Scientist: The target is the HicB-like antitoxin of toxin-antitoxin system domain-containing protein from the Parcubacteria group.

Target sequence: MVKNSKKTAAIKTQYGLFTAVFEPETDMGGYVVTAPKVQGAVSWGKNLAQAKKMIAECIEGAIEARIISEAVKEGNVRFTAGAKRIPSFA

Starting nanobody, numbered sequentially along the chain: EVQLVESGGGLVQAGGSLRLSCVASGITLVFRLMAWYRQPPGNERDWVATIVGKSTHYADSVKGRFTVSRDNAKNTLYLQMNSLEPEDTATYYCWDKTEKIWGQGTLVTVSS

Co-folded model of the target and the binder:
Amino acid sequence: MVKNSKKTAAIKTQYGLFTAVFEPETDMGGYVVTAPKVQGAVSWGKNLAQAKKMIAECIEGAIEARIISEAVKEGNVRFTAGAKRIPSFA
Amino acid sequence: EVQLVESGGGLVQAGGSLRLSCVASGITLVFRLMAWYRQPPGNERDWVATIVGKSTHYADSVKGRFTVSRDNAKNTLYLQMNSLEPEDTATYYCWDKTEKIWGQGTLVTVSS
Repeated sequence: MVKNSKKTAAIKTQYGLFTAVFEPETDMGGYVVTAPKVQGAVSWGKNLAQAKKMIAECIEGAIEARIISEAVKEGNVRFTAGAKRIPSFA
Repeated sequence: EVQLVESGGGLVQAGGSLRLSCVASGITLVFRLMAWYRQPPGNERDWVATIVGKSTHYADSVKGRFTVSRDNAKNTLYLQMNSLEPEDTATYYCWDKTEKIWGQGTLVTVSS
């Protein structure tokens, strides 16, 4: 039996450093990666390098979506008719 | 054309259960990172659950009550919701990370 062990790494983003946890994905291969302190930050990469890139983008997208949502609630930002909103989520 | 179509929402009493479906067309769901999100009335869209391969991940507020699953033969993503609470009232959306698309949503209303 191949031993599955979690690995962790610090992921640099424009919003700071975040811990990411990597686990081998047994069905698809590669790694499932999460950022425990960012709810919804779940991604996947075919190898560790790709998984690091993917989780960094996922973290940034989740933070940006939260910032936009708060600005909309406060009336500081409004979406116009026909405008597209494509939030970055895990 | 890639489309995701959610269904299964409705009115349910607190403590009840619902199973939501998300049928995909134009793509196959196998080997994709798929997620469920929900948007309560007047609030931000919140992450609920993610499935990728055999791995499932849940928001703390739904752990133990909700289960995400996938039927690859039917190209359908499911969200089984048990022990529903009024705070679970929201429009539920499925999401495909690869295409970065949402479904149109299905409304779940949980009455007390």

Every structure and effect on binding here is computed rather than measured.

The first round is V52G in the binder's CDR2. The starting design has no reliable placement on the target, so V52 has no known partners. What's the predicted effect on binding?

Colleague: Negative. The placement stays uncertain, so contacts can't explain it. The starting design remains the incumbent.

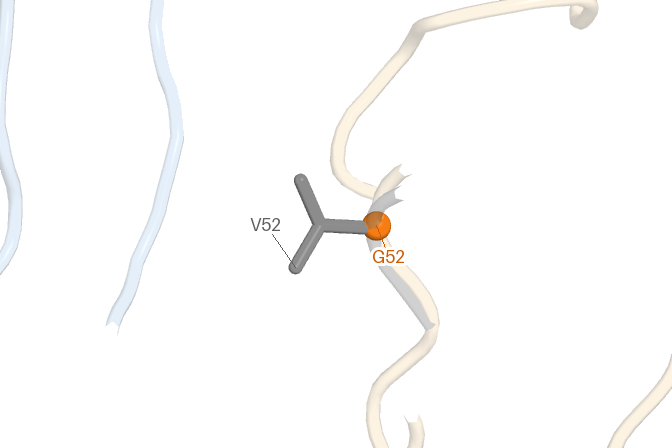
V52G with no target residue close enough to draw; close-ups show old side chains gray, new ones orange and target residues blue. Each close-up shows one of several predicted models, with close polar atoms joined by dashes; the text counts only contacts that most of the models share.

Scientist: Next is G53K+H57L, also in CDR2 and without known partners. Is this variant predicted to bind more strongly?

Colleague: No, it appears to bind more weakly. It still finds no settled position, and neither mutation can be blamed individually. Both are dropped.

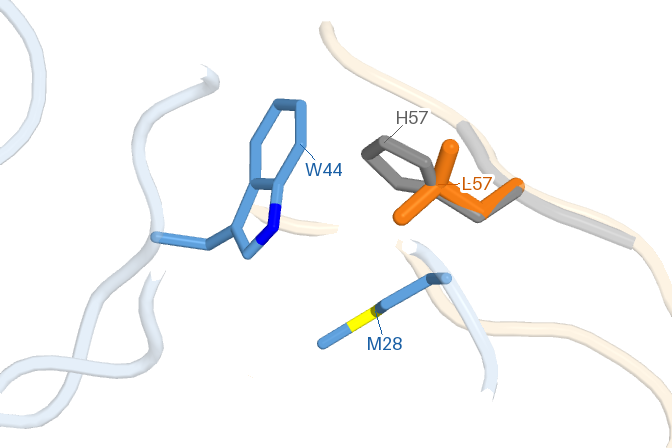
H57L with target M28 and W44, the old binder overlaid on the new pose.

Scientist: Predict the direction in which S55Y, at another CDR2 position with no assigned contacts, shifts affinity.

Colleague: Downward; affinity likely drops. The aromatic ring brings no dependable docking, so the cause is unclear. Serine stays.

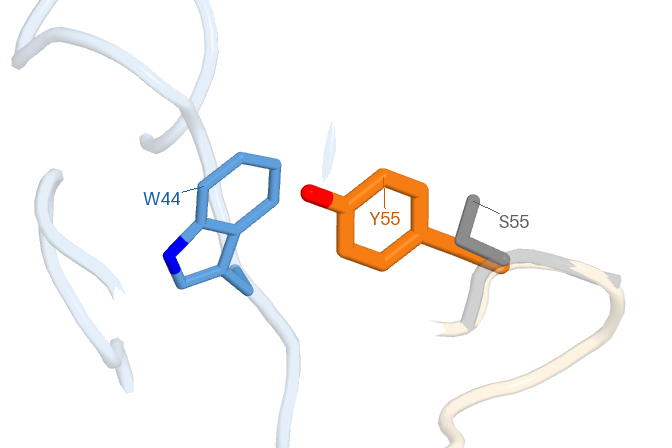
S55Y with target W44, the old binder overlaid on the new pose.

Scientist: F31I+S55V puts branched hydrophobic residues into CDR1 and CDR2, where the originals have no established partners. What's the modelled impact?

Colleague: Predicted binding strength decreases. With the complex still ill-defined, no contact accounts for it. The incumbent stands.

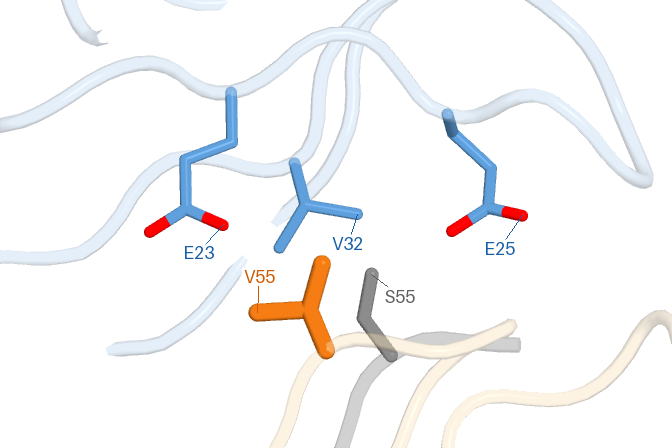
S55V with target E23, E25 and V32.

Scientist: K54 in CDR2 likewise has no defined contacts. Is K54S expected to improve binding, or is it a liability?

Colleague: It improves predicted binding, and a credible complex emerges. Binder S54 makes backbone hydrogen bonds to target E25 and D27, and its side chain also bonds to E25. Lysine might seem the natural partner for these acids, but a small hydroxyl probably lets the loop approach more closely. K54S becomes the incumbent.

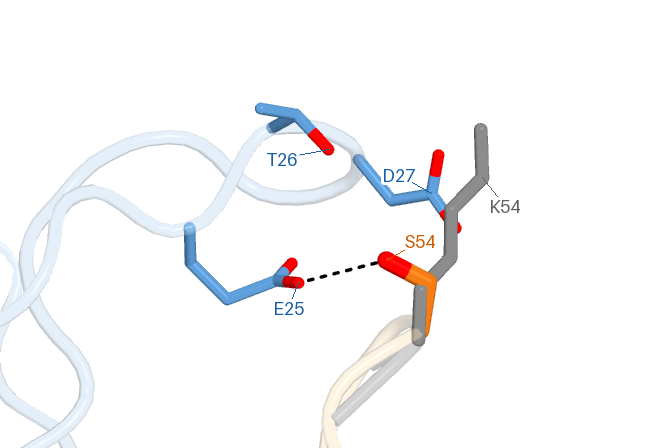
K54S with target E25, T26 and D27.

Scientist: Binder S55 now hydrogen-bonds to target E25 and rests against V32, while binder Y58 has no lasting contact. Does S55Y+Y58V leave predicted affinity intact?

Colleague: No, it drops sharply, and the placement becomes unreliable again. Tyrosine may be too large for serine's spot, though Y58V could contribute. Neither is kept.

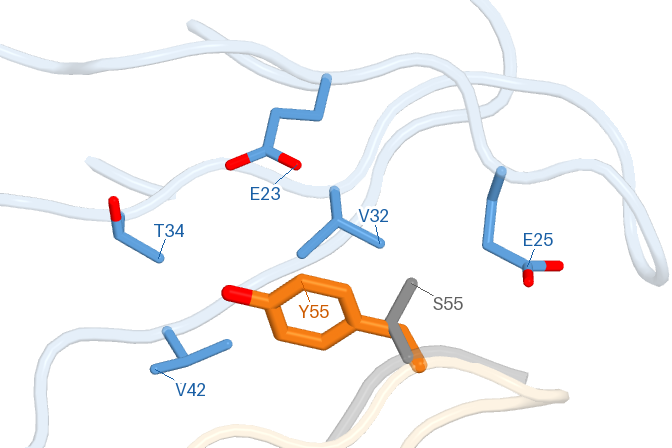
S55Y with target E23, E25, V32, T34 and V42.

Scientist: S55R replaces that same serine beside target E25 and V32. What's its predicted effect?

Colleague: Strongly negative. The binder loses its defined position, despite offering a positive charge to an acidic patch. Size seems to matter more than charge here, and S55 stays.

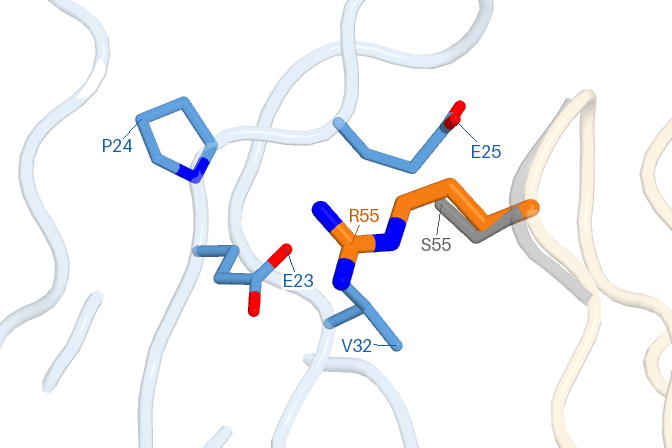
S55R with target E23, P24, E25 and V32, the variant overlaid on the earlier pose.

Scientist: In CDR3, K97 only grazes target S43 and M54. Is the K97Q variant predicted to bind more strongly?

Colleague: Yes, it appears to bind much more strongly. Q97 hydrogen-bonds to the backbone of target W44 and lies against M54. A neutral amide probably suits a strand edge beside a methionine better than a charge does.

Elsewhere, binder L33 gains contact with target V42 and W44, and binder N43 bonds to target S69. Binder S54 gives up its bonds to target E25, and binder H57 leaves target T34. The incumbent now carries K54S+K97Q.

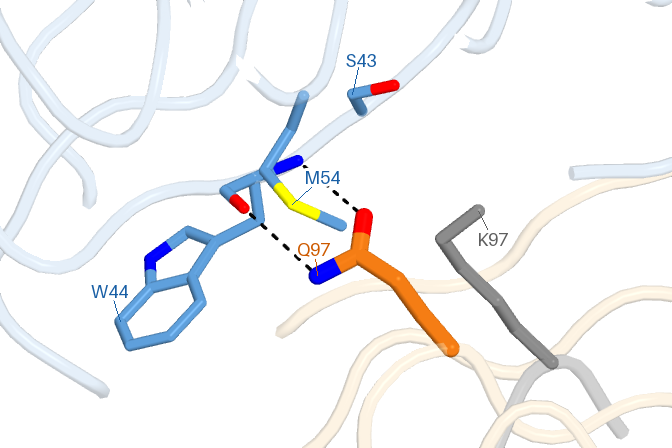
K97Q with target S43, W44 and M54.

Scientist: In CDR1, F31 leans on target M28 and R32 just brushes it. Which way should F31Y+R32M shift affinity?

Colleague: Downward; affinity likely drops. Y31 keeps the M28 contact, but M32 holds nothing consistently. Binder L33 loses target V42, and framework residues N43 and E44 lose target S69 and A65. The effect seems to spread beyond the loop, though I can't assign it to either mutation. Both are discarded.

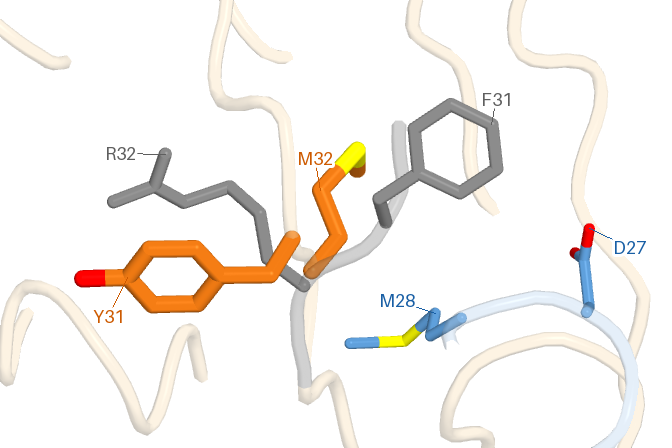
F31Y+R32M with target D27 and M28.

Scientist: F31I+Q97L changes the ring against target M28 and the amide that engages target W44 and M54. What's the modelled impact?

Colleague: Predicted binding strength decreases, and the binder shifts. I31 makes no persistent contact, and L97 only skims target V42. Binder S54 regains a bond to target E25, but the contacts lost in the previous round go again. Leucine's side chain can't hydrogen-bond, which may matter, although F31I confounds that reading. The incumbent holds.

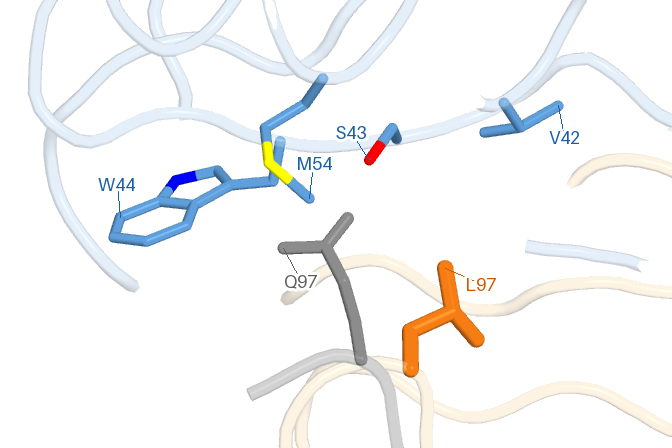
Q97L with target V42, S43, W44 and M54.

Scientist: Binder V52 nestles among target M28, V32 and W44, and the backbone of binder S54 bonds to target D27. Is V52K+S54R a predicted improvement or a liability?

Colleague: A large predicted liability, with no trustworthy docking left. Lysine would push a charge into a hydrophobic cluster, and arginine restores a long side chain where shortening one helped. Either could be responsible, and neither is kept.

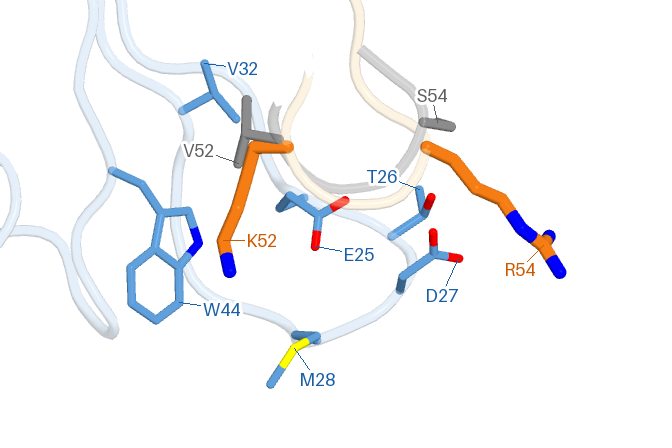
V52K+S54R with target E25, T26, D27, M28, V32 and W44.

Scientist: In the incumbent, S55 makes only glancing contact with target E25. Does S55K leave predicted affinity intact?

Colleague: No, it drops steeply. K55 reaches target E23 and forms a salt bridge, but binder N43 loses its bond to target S69. An exposed salt bridge may be worth little if accommodating it disturbs the wider fit. Serine stays.

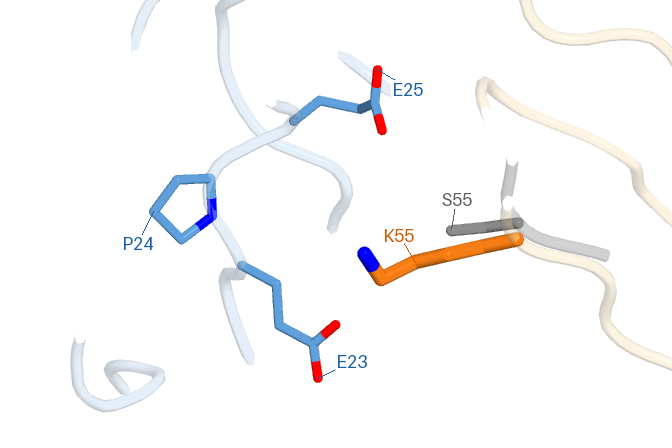
S55K with target E23, P24 and E25.

Scientist: F31P+S55P puts prolines in place of the ring on target M28 and the serine near target E25. What's the predicted effect?

Colleague: Strongly negative. The binder repositions, with P31 against target W44 and P55 faintly contacting target E25 and T26. Binder Y37 and D46 gain hydrogen bonds to target G40 and Q39, and binder W47 moves from Q39 to V42. However, binder N43 and E44 lose target S69 and A65. The prolines may constrain the loops unfavorably, and both are dropped.

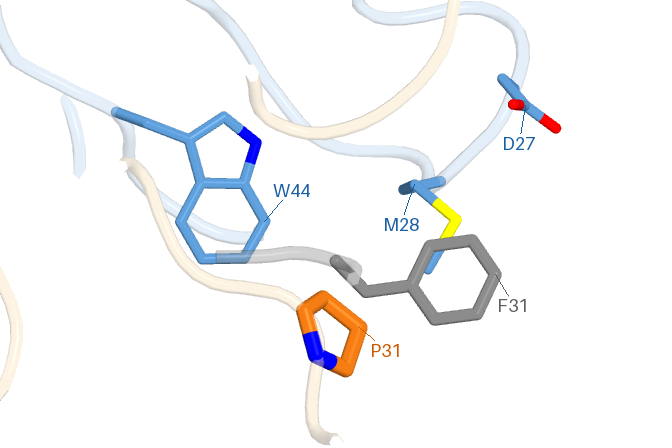
F31P with target D27, M28 and W44.

Scientist: L33 in CDR1 lies across target V42, S43 and W44, while binder V52 meets target M28, V32 and W44. Is L33F+V52I predicted to bind more strongly?

Colleague: No, it appears to bind far more weakly, with no dependable placement. Both mutations add bulk around target W44, so crowding is plausible, though their effects can't be separated. The incumbent stays.

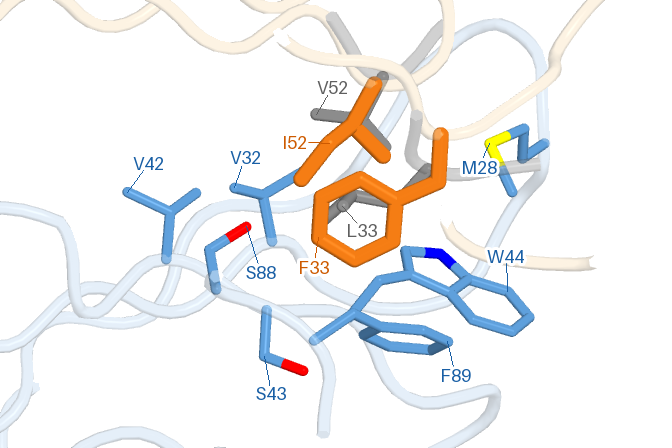
L33F+V52I with target M28, V32, V42, S43, W44, S88 and F89.

Scientist: L33V shortens that leucine on target V42, S43 and W44. Predict the direction of the affinity shift.

Colleague: Neither direction; affinity is likely about unchanged. V33 reaches only target S43. Binder Q97 loses its bond to target W44, and binder E44 leaves target A65. But E44 takes over from binder N43 in bonding to target S69, and binder S54 recovers its bonds to target E25. These exchanges seem to cancel, and L33 is retained.

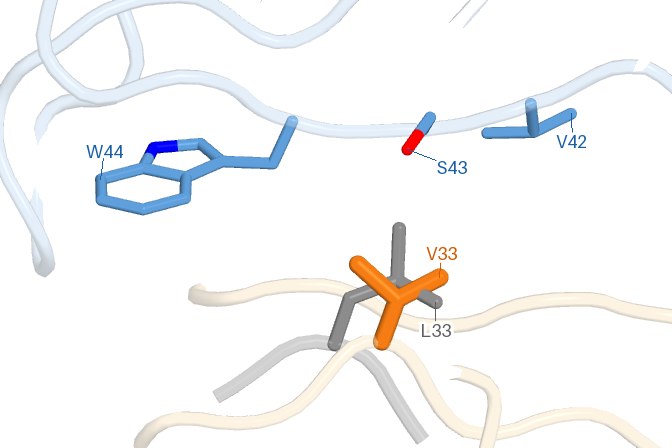
L33V with target V42, S43 and W44.

Scientist: R32L replaces the arginine at the fringe of target M28. What's the modelled impact?

Colleague: Predicted binding strength decreases. L32 settles against target M28 and W44, and binder S54 regains target E25, but the whole binder shifts. Its L33 loses target W44, and its N43 and E44 lose target S69 and A65. The new hydrophobic contact may come at the expense of a better overall arrangement. R32 stays.

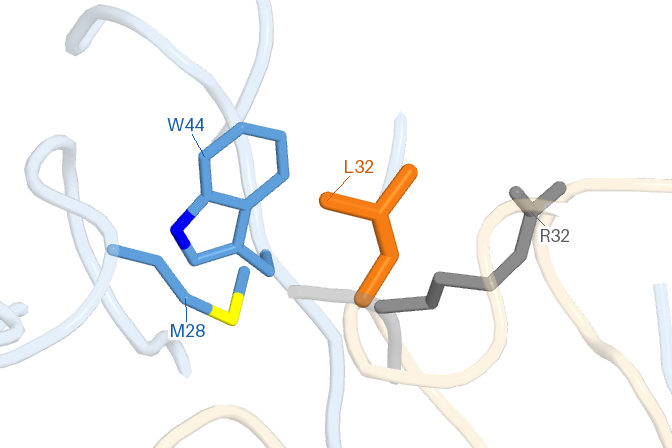
R32L with target M28 and W44.

Scientist: V30 in CDR1 has no regular partner, and H57 in CDR2 rests on target V42. Is V30R+H57F a predicted improvement or a liability?

Colleague: It improves predicted binding. R30 forms a salt bridge with target D27, and F57 covers target V32, T34 and V42. Arginine can reach an acidic loop from a previously idle position, while the less polar ring plausibly suits those strand residues. The two share the credit, and both are kept.

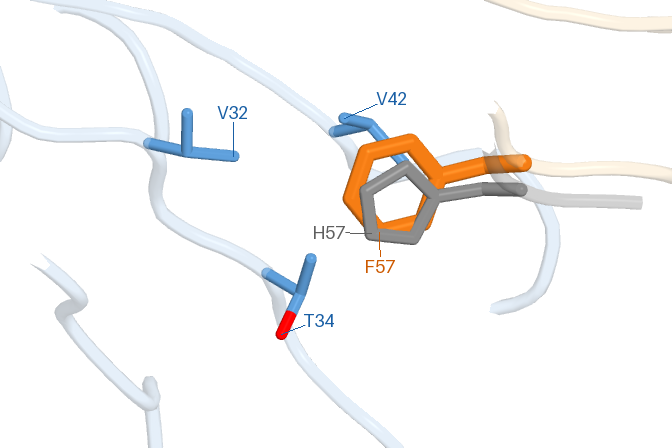
H57F with target V32, T34 and V42.

Scientist: Which design is best overall?

Colleague: That one, V30R+K54S+H57F+K97Q. It is predicted to bind far better than the start, although its modelled interface is only moderately certain.

Final sequence: EVQLVESGGGLVQAGGSLRLSCVASGITLRFRLMAWYRQPPGNERDWVATIVGSSTFYADSVKGRFTVSRDNAKNTLYLQMNSLEPEDTATYYCWDQTEKIWGQGTLVTVSS

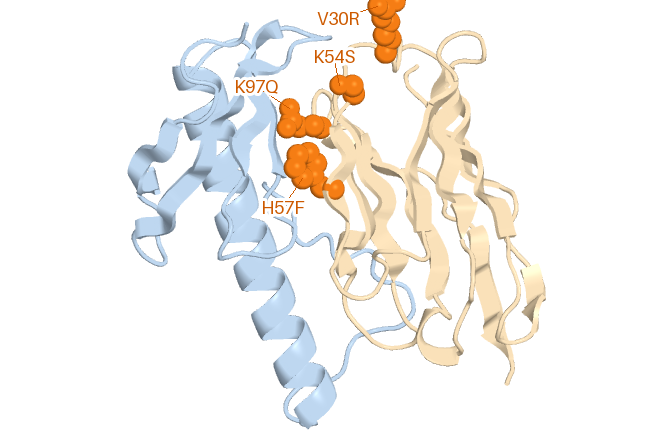
The final complex, target pale blue and binder pale orange, with side chains that differ from the start as orange spheres.

Scientist: What does this target want from a binder?

Colleague: The predictions favor closely fitted hydrophobic cover over target M28, V32, T34, V42 and W44, supplied by binder L33, T50, V52 and F57. Valine is also tolerated at 33. They favor neutral glutamine at binder 97, beside the target's W44 backbone and M54, and small serines at binder 54 and 55 near the acidic patch.

In the final model, binder R30 and K100 pair with target D27 and E57. The framework contributes too: binder N43 and E44 meet the target helix at A65, I68, S69 and V72, while binder W47 and D60 hold the target loop around Q39.

The predictions argue against long or bulky residues at binder 55, leucine at 32, enlarging 33 and 52 together, and paired prolines at 31 and 55. A new salt bridge or hydrophobic contact is unlikely to help if the rest of the interface slips to accommodate it.